Designing a minibinder against a bacterial DUF3783 protein

The target was a bacterial DUF3783 domain-containing protein.

Target sequence: MNEAVLLYNYKGDRLKAVRNTLLSMKIPVKTAAKKDFSKPIGTLFGLKDIEPLPDDSPNFDDELMVIKDFPHLTFNVMLKKLESHGINKMPLICALTPDNSRWSGNRLYQKVSEDHLKDNNLKVKL

Starting binder sequence: MDVKDLDPKNMEIFEKKIIEDEDGKEVLGLYVFYYTEKGIHIFYLYIDDNGNYKIIILRTLYYV

Folding the sequences together gives this model.
Amino acid sequence: MNEAVLLYNYKGDRLKAVRNTLLSMKIPVKTAAKKDFSKPIGTLFGLKDIEPLPDDSPNFDDELMVIKDFPHLTFNVMLKKLESHGINKMPLICALTPDNSRWSGNRLYQKVSEDHLKDNNLKVKL
Amino acid sequence: MDVKDLDPKNMEIFEKKIIEDEDGKEVLGLYVFYYTEKGIHIFYLYIDDNGNYKIIILRTLYYV
Repeated sequence: MNEAVLLYNYKGDRLKAVRNTLLSMKIPVKTAAKKDFSKPIGTLFGLKDIEPLPDDSPNFDDELMVIKDFPHLTFNVMLKKLESHGINKMPLICALTPDNSRWSGNRLYQKVSEDHLKDNNLKVKL
Repeated sequence: MDVKDLDPKNMEIFEKKIIEDEDGKEVLGLYVFYYTEKGIHIFYLYIDDNGNYKIIILRTLYYV
């Protein structure tokens, strides 16, 4: 009942597929506008009294998905439905947490993309 | 993520499924959620022709 999704930089057919999947699951979805990338992600989910952290992180163009209050089973169902619509690659997916709710999407992207790079490119640094 | 680093206490196996290995050969894979402090790694776990465990990483859900 409290599940929600926030999308950054999804466009075209990929955006349509994600929105249709979440609609079929009755999960509300919001797409951040570029002007909102510097706002706290918790604020974009509609949480009140979110005090922003200072942040000079630049805007980004990669797709980022943030999920709120997803049971693990619900997350698995979403992934399977996306796969059936041809969406097999979504490297940057993050959960809303109490700690990151004050972060901007820009700051969240830096941390998640850094972690993703470490997970996939460790051999390159040798 | 390396197979040798996997701790079975952190695994949840959801299903068994016929998948393709690196060479396109059909093998029996286990669909696994692997729980860590930094997130959930989702992968298939299978046994190759030499009897070695292998993983195919599908996604990570990040907690930051």

All structures and outcomes described here were computed from predictions of the binding interface, and none was measured.

The first design introduced I42F and L61Y into the starting binder, which served as the template, and it ranked far worse. On the binder's third strand, Ile42 had touched target Phe75, while Leu61 on the fourth had nestled among target Ile67, Phe75, Ile93, Cys94 and Ala95. The new complex could not be modelled reliably. Two aromatic rings may have crowded this hydrophobic patch, but their effects could not be separated.

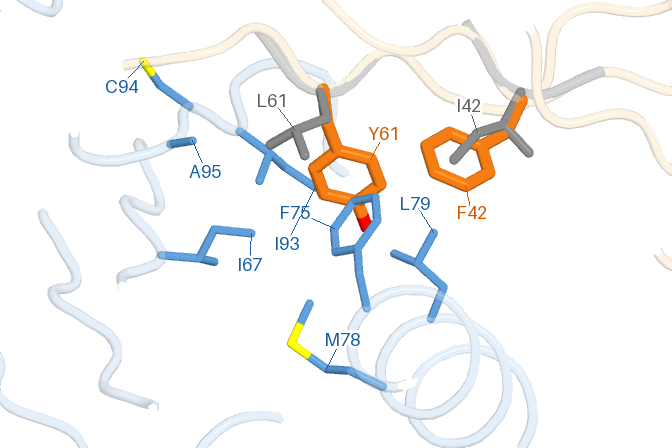
L61Y and I42F laid onto the template's pose near target Ile67, Phe75 and Ile93, with old side chains gray, new ones orange and target residues blue. Here and below, any dashes link polar atoms that lie close in one sampled model; the text follows the consensus of the predictions, so the two can differ.

Combining K38D, I40T and I42W gave a poorer predicted binder. In the template, loop residue Lys38 formed a salt bridge with target Asp119, and Ile40 and Ile42 lay against target His72 and Phe75, respectively. No dependable pose emerged, so charge repulsion at 38, reduced hydrophobic contact at 40 and excess bulk at 42 remained only possibilities.

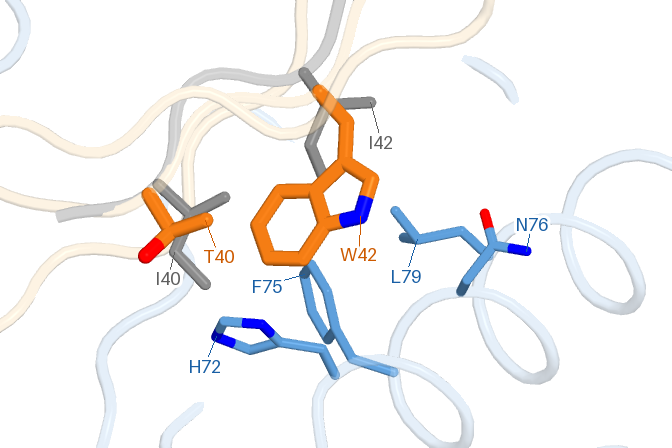
I42W and I40T beside target His72, Phe75, Asn76 and Leu79.

The single mutation V64Q ranked far worse. Val64, the binder's C-terminal residue, had hydrogen bonded through its backbone to target Thr97 and Asn100 while resting against Trp103, Lys111 and Val112. The variant's placement was uncertain, but a longer, polar glutamine probably suited this largely nonpolar site less well than a compact valine.

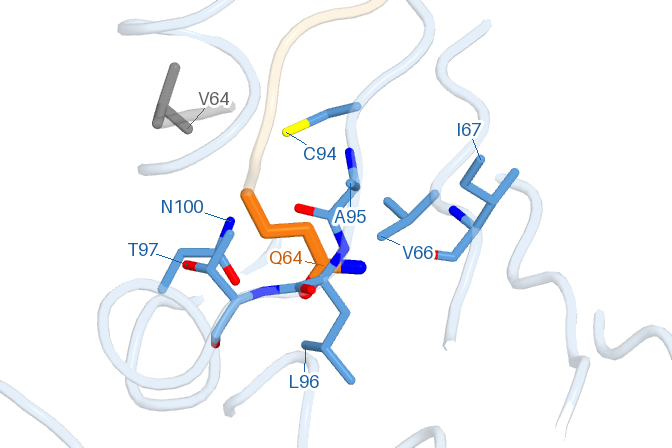
V64Q laid onto the template's pose, with target Ala95, Thr97 and Asn100.

With Y31R, on the binder's second strand, the design ranked better. Tyr31 had hydrogen bonded to target Asn76 and leaned on Lys80. Arginine preserved both contacts and added a salt bridge to target Glu83, the likely source of the gain. Elsewhere, binder Phe14 reached target His72, while binder Lys38 and Ile42 lost their contacts with Asp119 and Phe75. This design became the template.

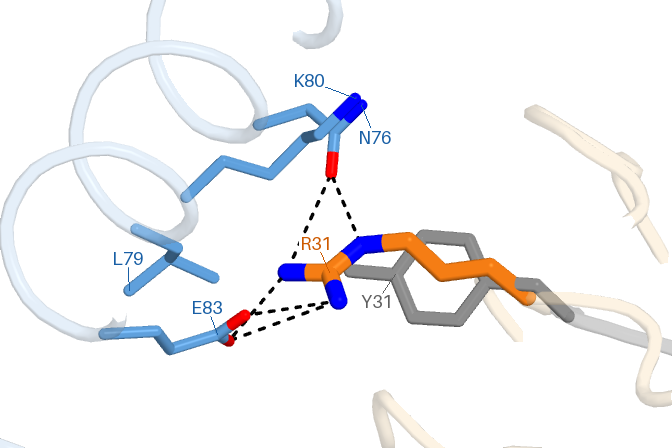
Y31R among target Asn76, Leu79, Lys80 and Glu83.

D2P, F14I and E15L together produced a much poorer predicted binder and were discarded. Binder Asp2 had made no lasting contact, but on the first strand Phe14 had covered target His72, Leu73 and Asn76, and Glu15 had paired with target Lys80. Removing that salt bridge was a plausible cost, although there was no trustworthy model of the complex to confirm it.

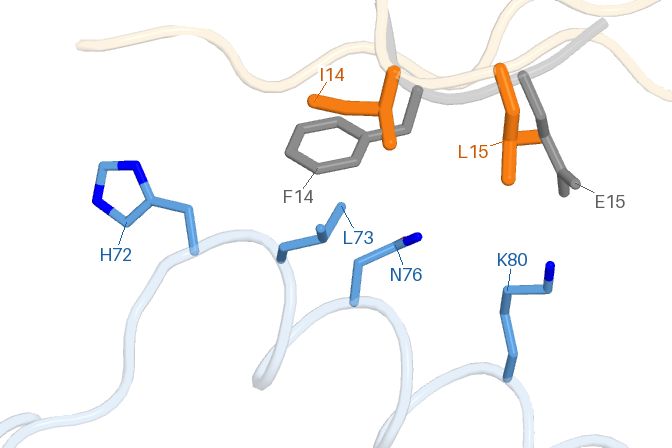
F14I and E15L near target His72, Leu73, Asn76 and Lys80.

The design carrying Y35L and H63 in place of tyrosine (Y63H) ranked better. On the second strand, Tyr35 had touched and hydrogen bonded to target His72, whereas Leu35 had no consistent partner. In the binder's tail, His63 only grazed target Ala95, where tyrosine had rested. Meanwhile, binder Glu12 gained contact and a hydrogen bond with His72, and Ile42 returned to target Phe75. The smaller leucine may have given Glu12 access to the histidine, though neither mutation was tested alone. Both entered the template.

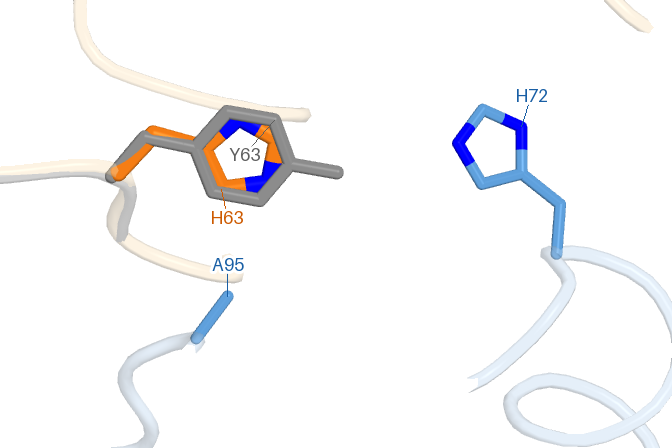
Y63H with target Ala95 and His72.

F14K, K17E and R59Y yielded a far better predicted binder. On the first strand, Lys17 had sat near the equally positive target Lys80, and Glu17 turned that pairing into a salt bridge. On the fourth, Arg59 had touched target Leu79, paired with Glu83 and hydrogen bonded to the Asn88 backbone. Tyr59 instead spread across Leu79, Glu83, Asn88 and Met90, with a hydrogen bond to Glu83. Binder Lys14 kept only the target Asn76 contact of its predecessor, Glu15 gained a hydrogen bond to that asparagine, and Ile42 drew away from target Phe75. Matched charges and broader packing probably helped, but the credit belonged to the set, and all three were carried forward.

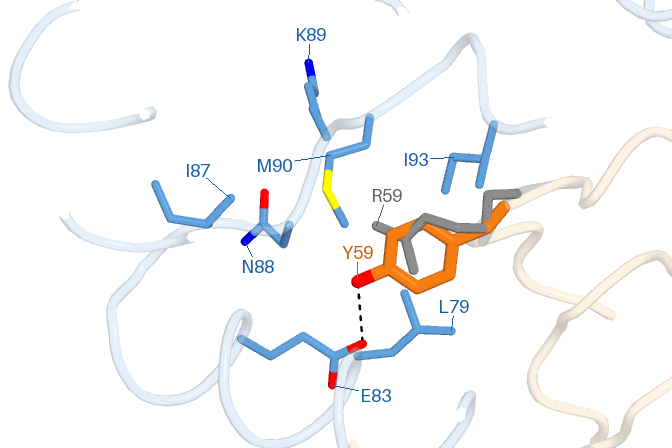
R59Y among target Leu79, Glu83, Asn88 and Met90.

Pairing V3I with the reversion L35Y ranked worse, leaving the template unchanged. Binder position 3 had no regular target contact with either side chain. Leu35 by now touched target His72, and tyrosine restored the old hydrogen bond there, but binder Glu12 lost its own. Binder Lys14 and Glu15 also lost their interactions with target Asn76. This fitted the idea that Tyr35 and Glu12 competed for the histidine.

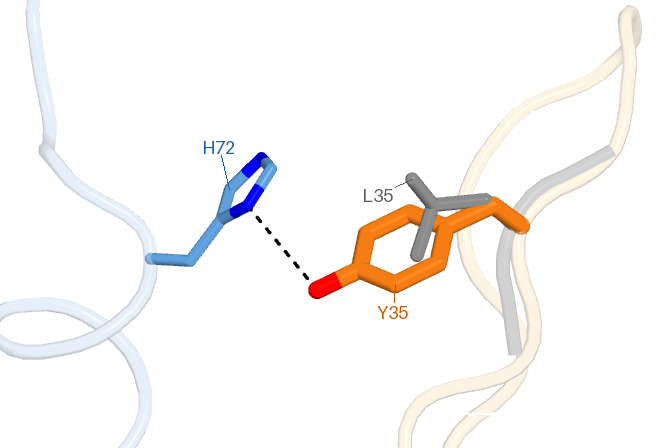
L35Y next to target His72.

D2H left the ranking about the same. In the binder's N-terminal loop, aspartate had lacked a stable partner, whereas histidine reached target Lys125. This peripheral contact apparently added little, and the mutation was not kept.

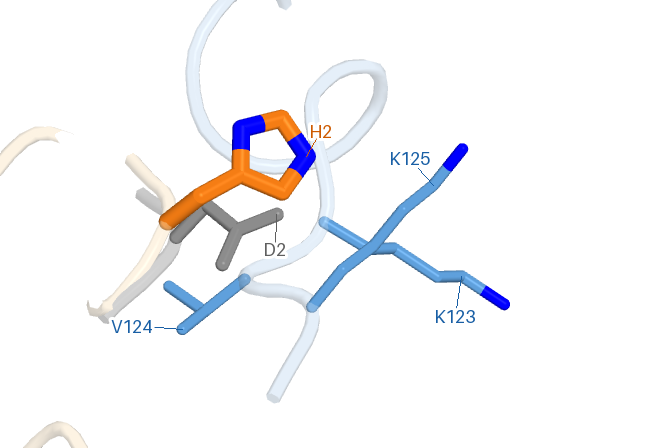
D2H near target Lys123, Val124 and Lys125.

A design with R31L, H63L and V64I ranked far worse, and its position on the target could not be established. Leucine at binder position 31 could supply neither arginine's hydrogen bond to target Asn76 nor its salt bridge to Glu83. His63 had only brushed target Ala95, while isoleucine may have been too large for the space Val64 occupied beside target Trp103, Lys111 and Val112. Any of the three could have contributed.

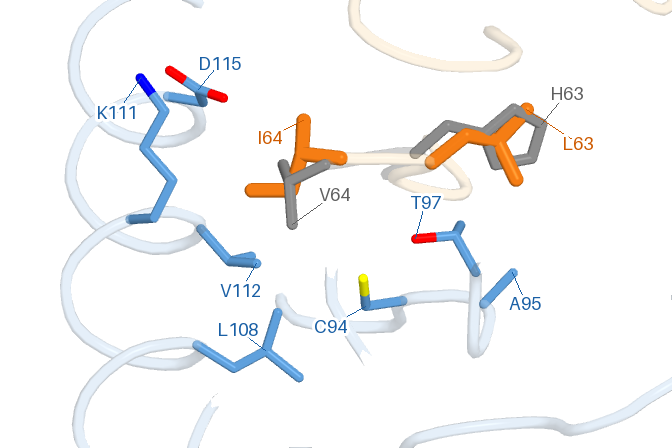
V64I and H63L with target Ala95, Thr97, Lys111 and Val112.

K38R with L61Y made a much poorer predicted binder. Arg38 retained the salt bridge to target Asp119 and added one to Asp115, and Tyr61 met the same target residues as leucine had. In the binder's tail, His63 settled against target Ala95, but Val64 lost touch with Val112. These contacts did not readily explain so large a drop, although the bulkier tyrosine may have fitted its pocket awkwardly and shifted the tail. Neither mutation was retained.

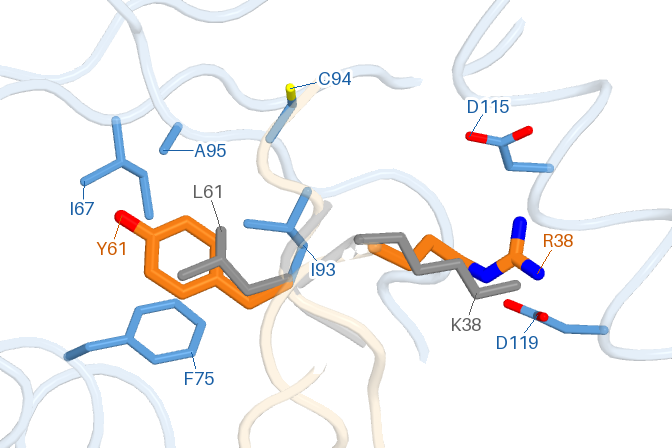
L61Y and K38R with target Ile67, Phe75, Ile93, Asp115 and Asp119.

The combination of K38Y, Y62M and V64Y ranked far worse. In the template, Tyr62 formed backbone hydrogen bonds with target Ile93 and Ala95, joining the binder's fourth strand to a target strand. It also lay against target Cys94, Val112, Asp115 and His116 and hydrogen bonded to His116 and Asp119. With no credible pose for the variant, only chemistry offered clues: methionine lacked the ring and hydroxyl, Tyr38 could not form lysine's salt bridge to Asp119, and Tyr64 was much bulkier than valine.

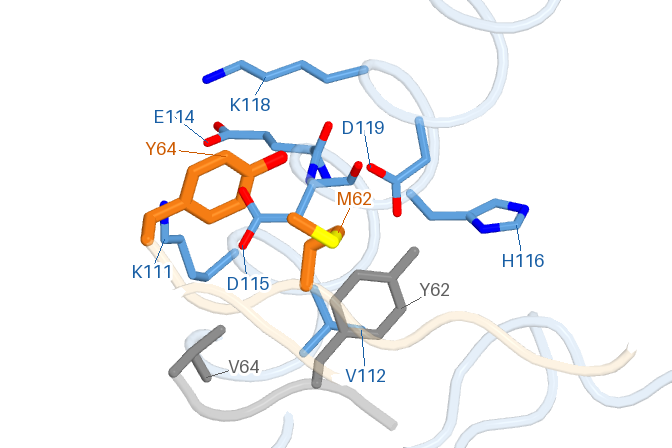
Y62M and V64Y laid onto the template's pose near target Val112, Asp115, His116 and Asp119.

Introducing F33W and L61K gave a far poorer predicted binder, whose binding mode was unresolved. Phe33, on the binder's second strand, had sat against target His72, Phe75 and Asn76, where tryptophan would need more room. Lysine at 61 would bring a charge into the hydrophobic pocket around target Ile67 and Ile93. Burying an unpaired charge is usually costly, though its share of this result was unknown.

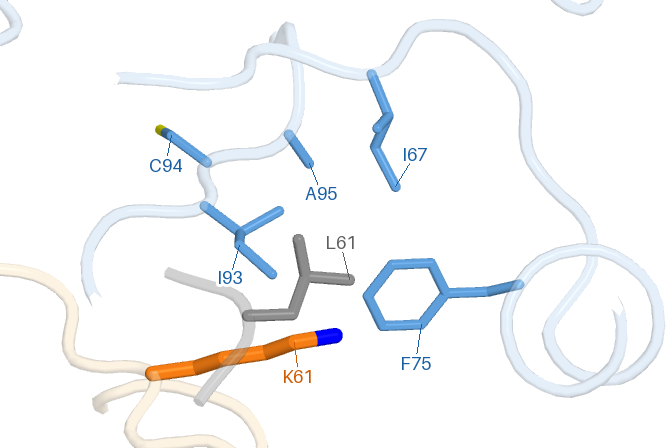
L61K laid onto the template's pose among target Ile67, Phe75, Ile93, Cys94 and Ala95.

With F33E and I57W, the design ranked far worse. Glu33 hydrogen bonded to target His72 but gave up phenylalanine's packing against His72, Phe75 and Asn76. The binder's first strand also lost interactions with His72 and Asn76. On the fourth strand, Trp57 reached target Lys123, where isoleucine had no regular partner, and binder Met1 met target Leu122. These outlying gains seemed a poor exchange for the aromatic ring at 33.

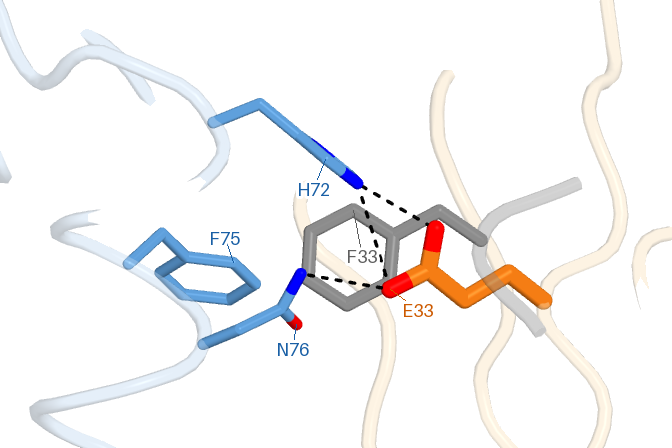
F33E beside target His72, Phe75 and Asn76.

K16E, L28I and the reversion R31Y resulted in a much poorer predicted binder. Binder positions 16 and 28, on the first and second strands, made no sustained target contact before or after. Tyr31 still engaged target Asn76 and Lys80 but lacked the salt bridge to Glu83. Binder Lys14 and Glu15 lost contacts along the same helix, although Ile42 regained target Phe75. The result agreed with the earlier preference for arginine at 31, but the other mutations may have added to the drop.

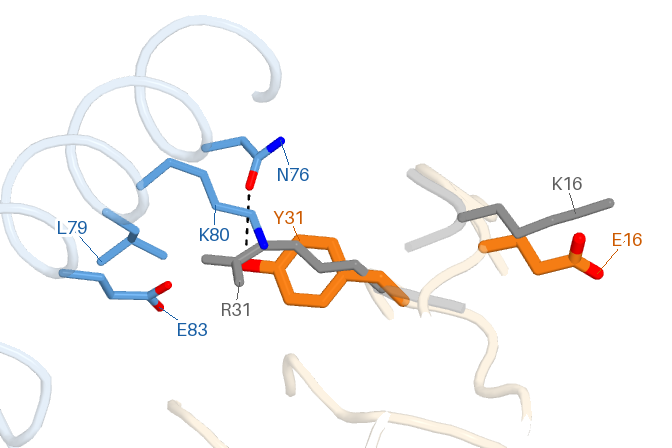
R31Y and K16E with target Asn76, Leu79, Lys80 and Glu83.

K14Y ranked about level with the template and was not adopted. Binder Lys14 had touched only target Asn76, while tyrosine also covered His72 and Leu73. However, the salt bridge between binder Glu15 and target Lys80 disappeared, perhaps offsetting the extra packing.

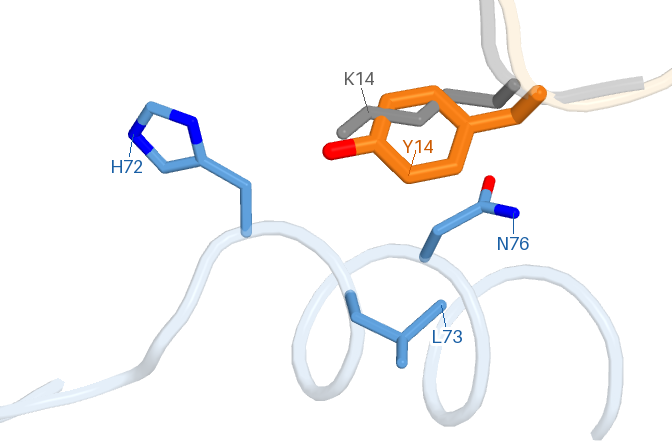
K14Y near target His72, Leu73 and Asn76.

E12H together with I42V ranked far worse. His12 found no steady partner, so the hydrogen bond from Glu12 to target His72 was lost. Ile42 had only skimmed target Phe75, and valine made similarly faint contact with Phe75 and Leu79. Binder Tyr59 gained target Ile93, while Lys14 left Asn76. The missing bond to His72 was the most evident explanation, though a cost from the smaller valine could not be excluded.

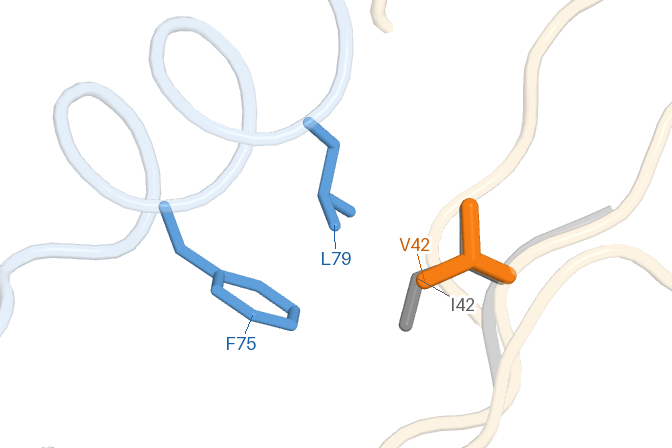
I42V beside target Phe75 and Leu79.

The best design overall carried F14K, K17E, Y31R, Y35L, R59Y and Y63H. It ranked far better than the starting binder, and its interface was predicted with confidence.

Final binder sequence: MDVKDLDPKNMEIKEKEIIEDEDGKEVLGLRVFYLTEKGIHIFYLYIDDNGNYKIIILYTLYHV

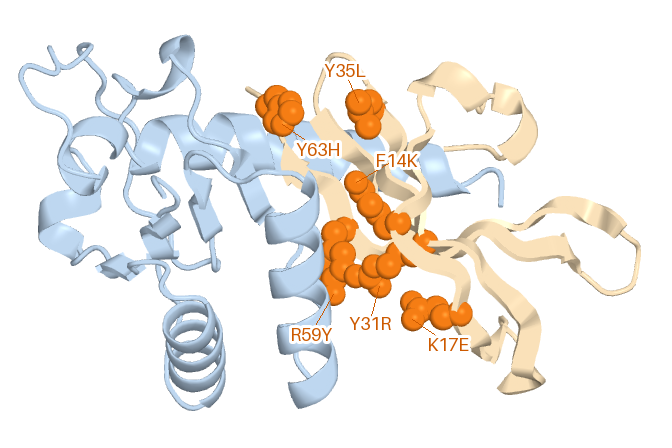
The whole final complex, with the target pale blue, the binder pale orange and side chains that differ from the start as orange spheres.

Against this target, the predictions favored a binder anchored by its fourth strand and tail. That meant an aliphatic Leu61 in the pocket around target Ile67, Phe75 and Ile93, a Tyr62 that paired with the target strand and hydrogen bonded to His116 and Asp119, and a small, nonpolar Val64 beside target Trp103 and Val112. Every design that altered these positions ranked far worse, although only Val64 was mutated alone.

Along the target helix from His72 to Glu83, the favored binder combined hydrophobic packing with matched polar partners. Binder Phe33 and Tyr59 supplied aromatic surfaces, and Leu35 and Ile40 lay against His72 while Glu12 hydrogen bonded to it. Acidic Glu15 and Glu17 faced target Lys80, and basic Arg31 reached Glu83, the only gain traced to a single mutation. Away from this helix, binder Lys38 paired with target Asp119.

The predictions argued against glutamine at binder position 64 and, on the less direct evidence of combined mutations, against added bulk at 42, 61 or 64, charge at 33 or 61, tyrosine at 35, and removing the acids at 12 or 15. Extra contacts with the target's C-terminal tail brought no evident benefit.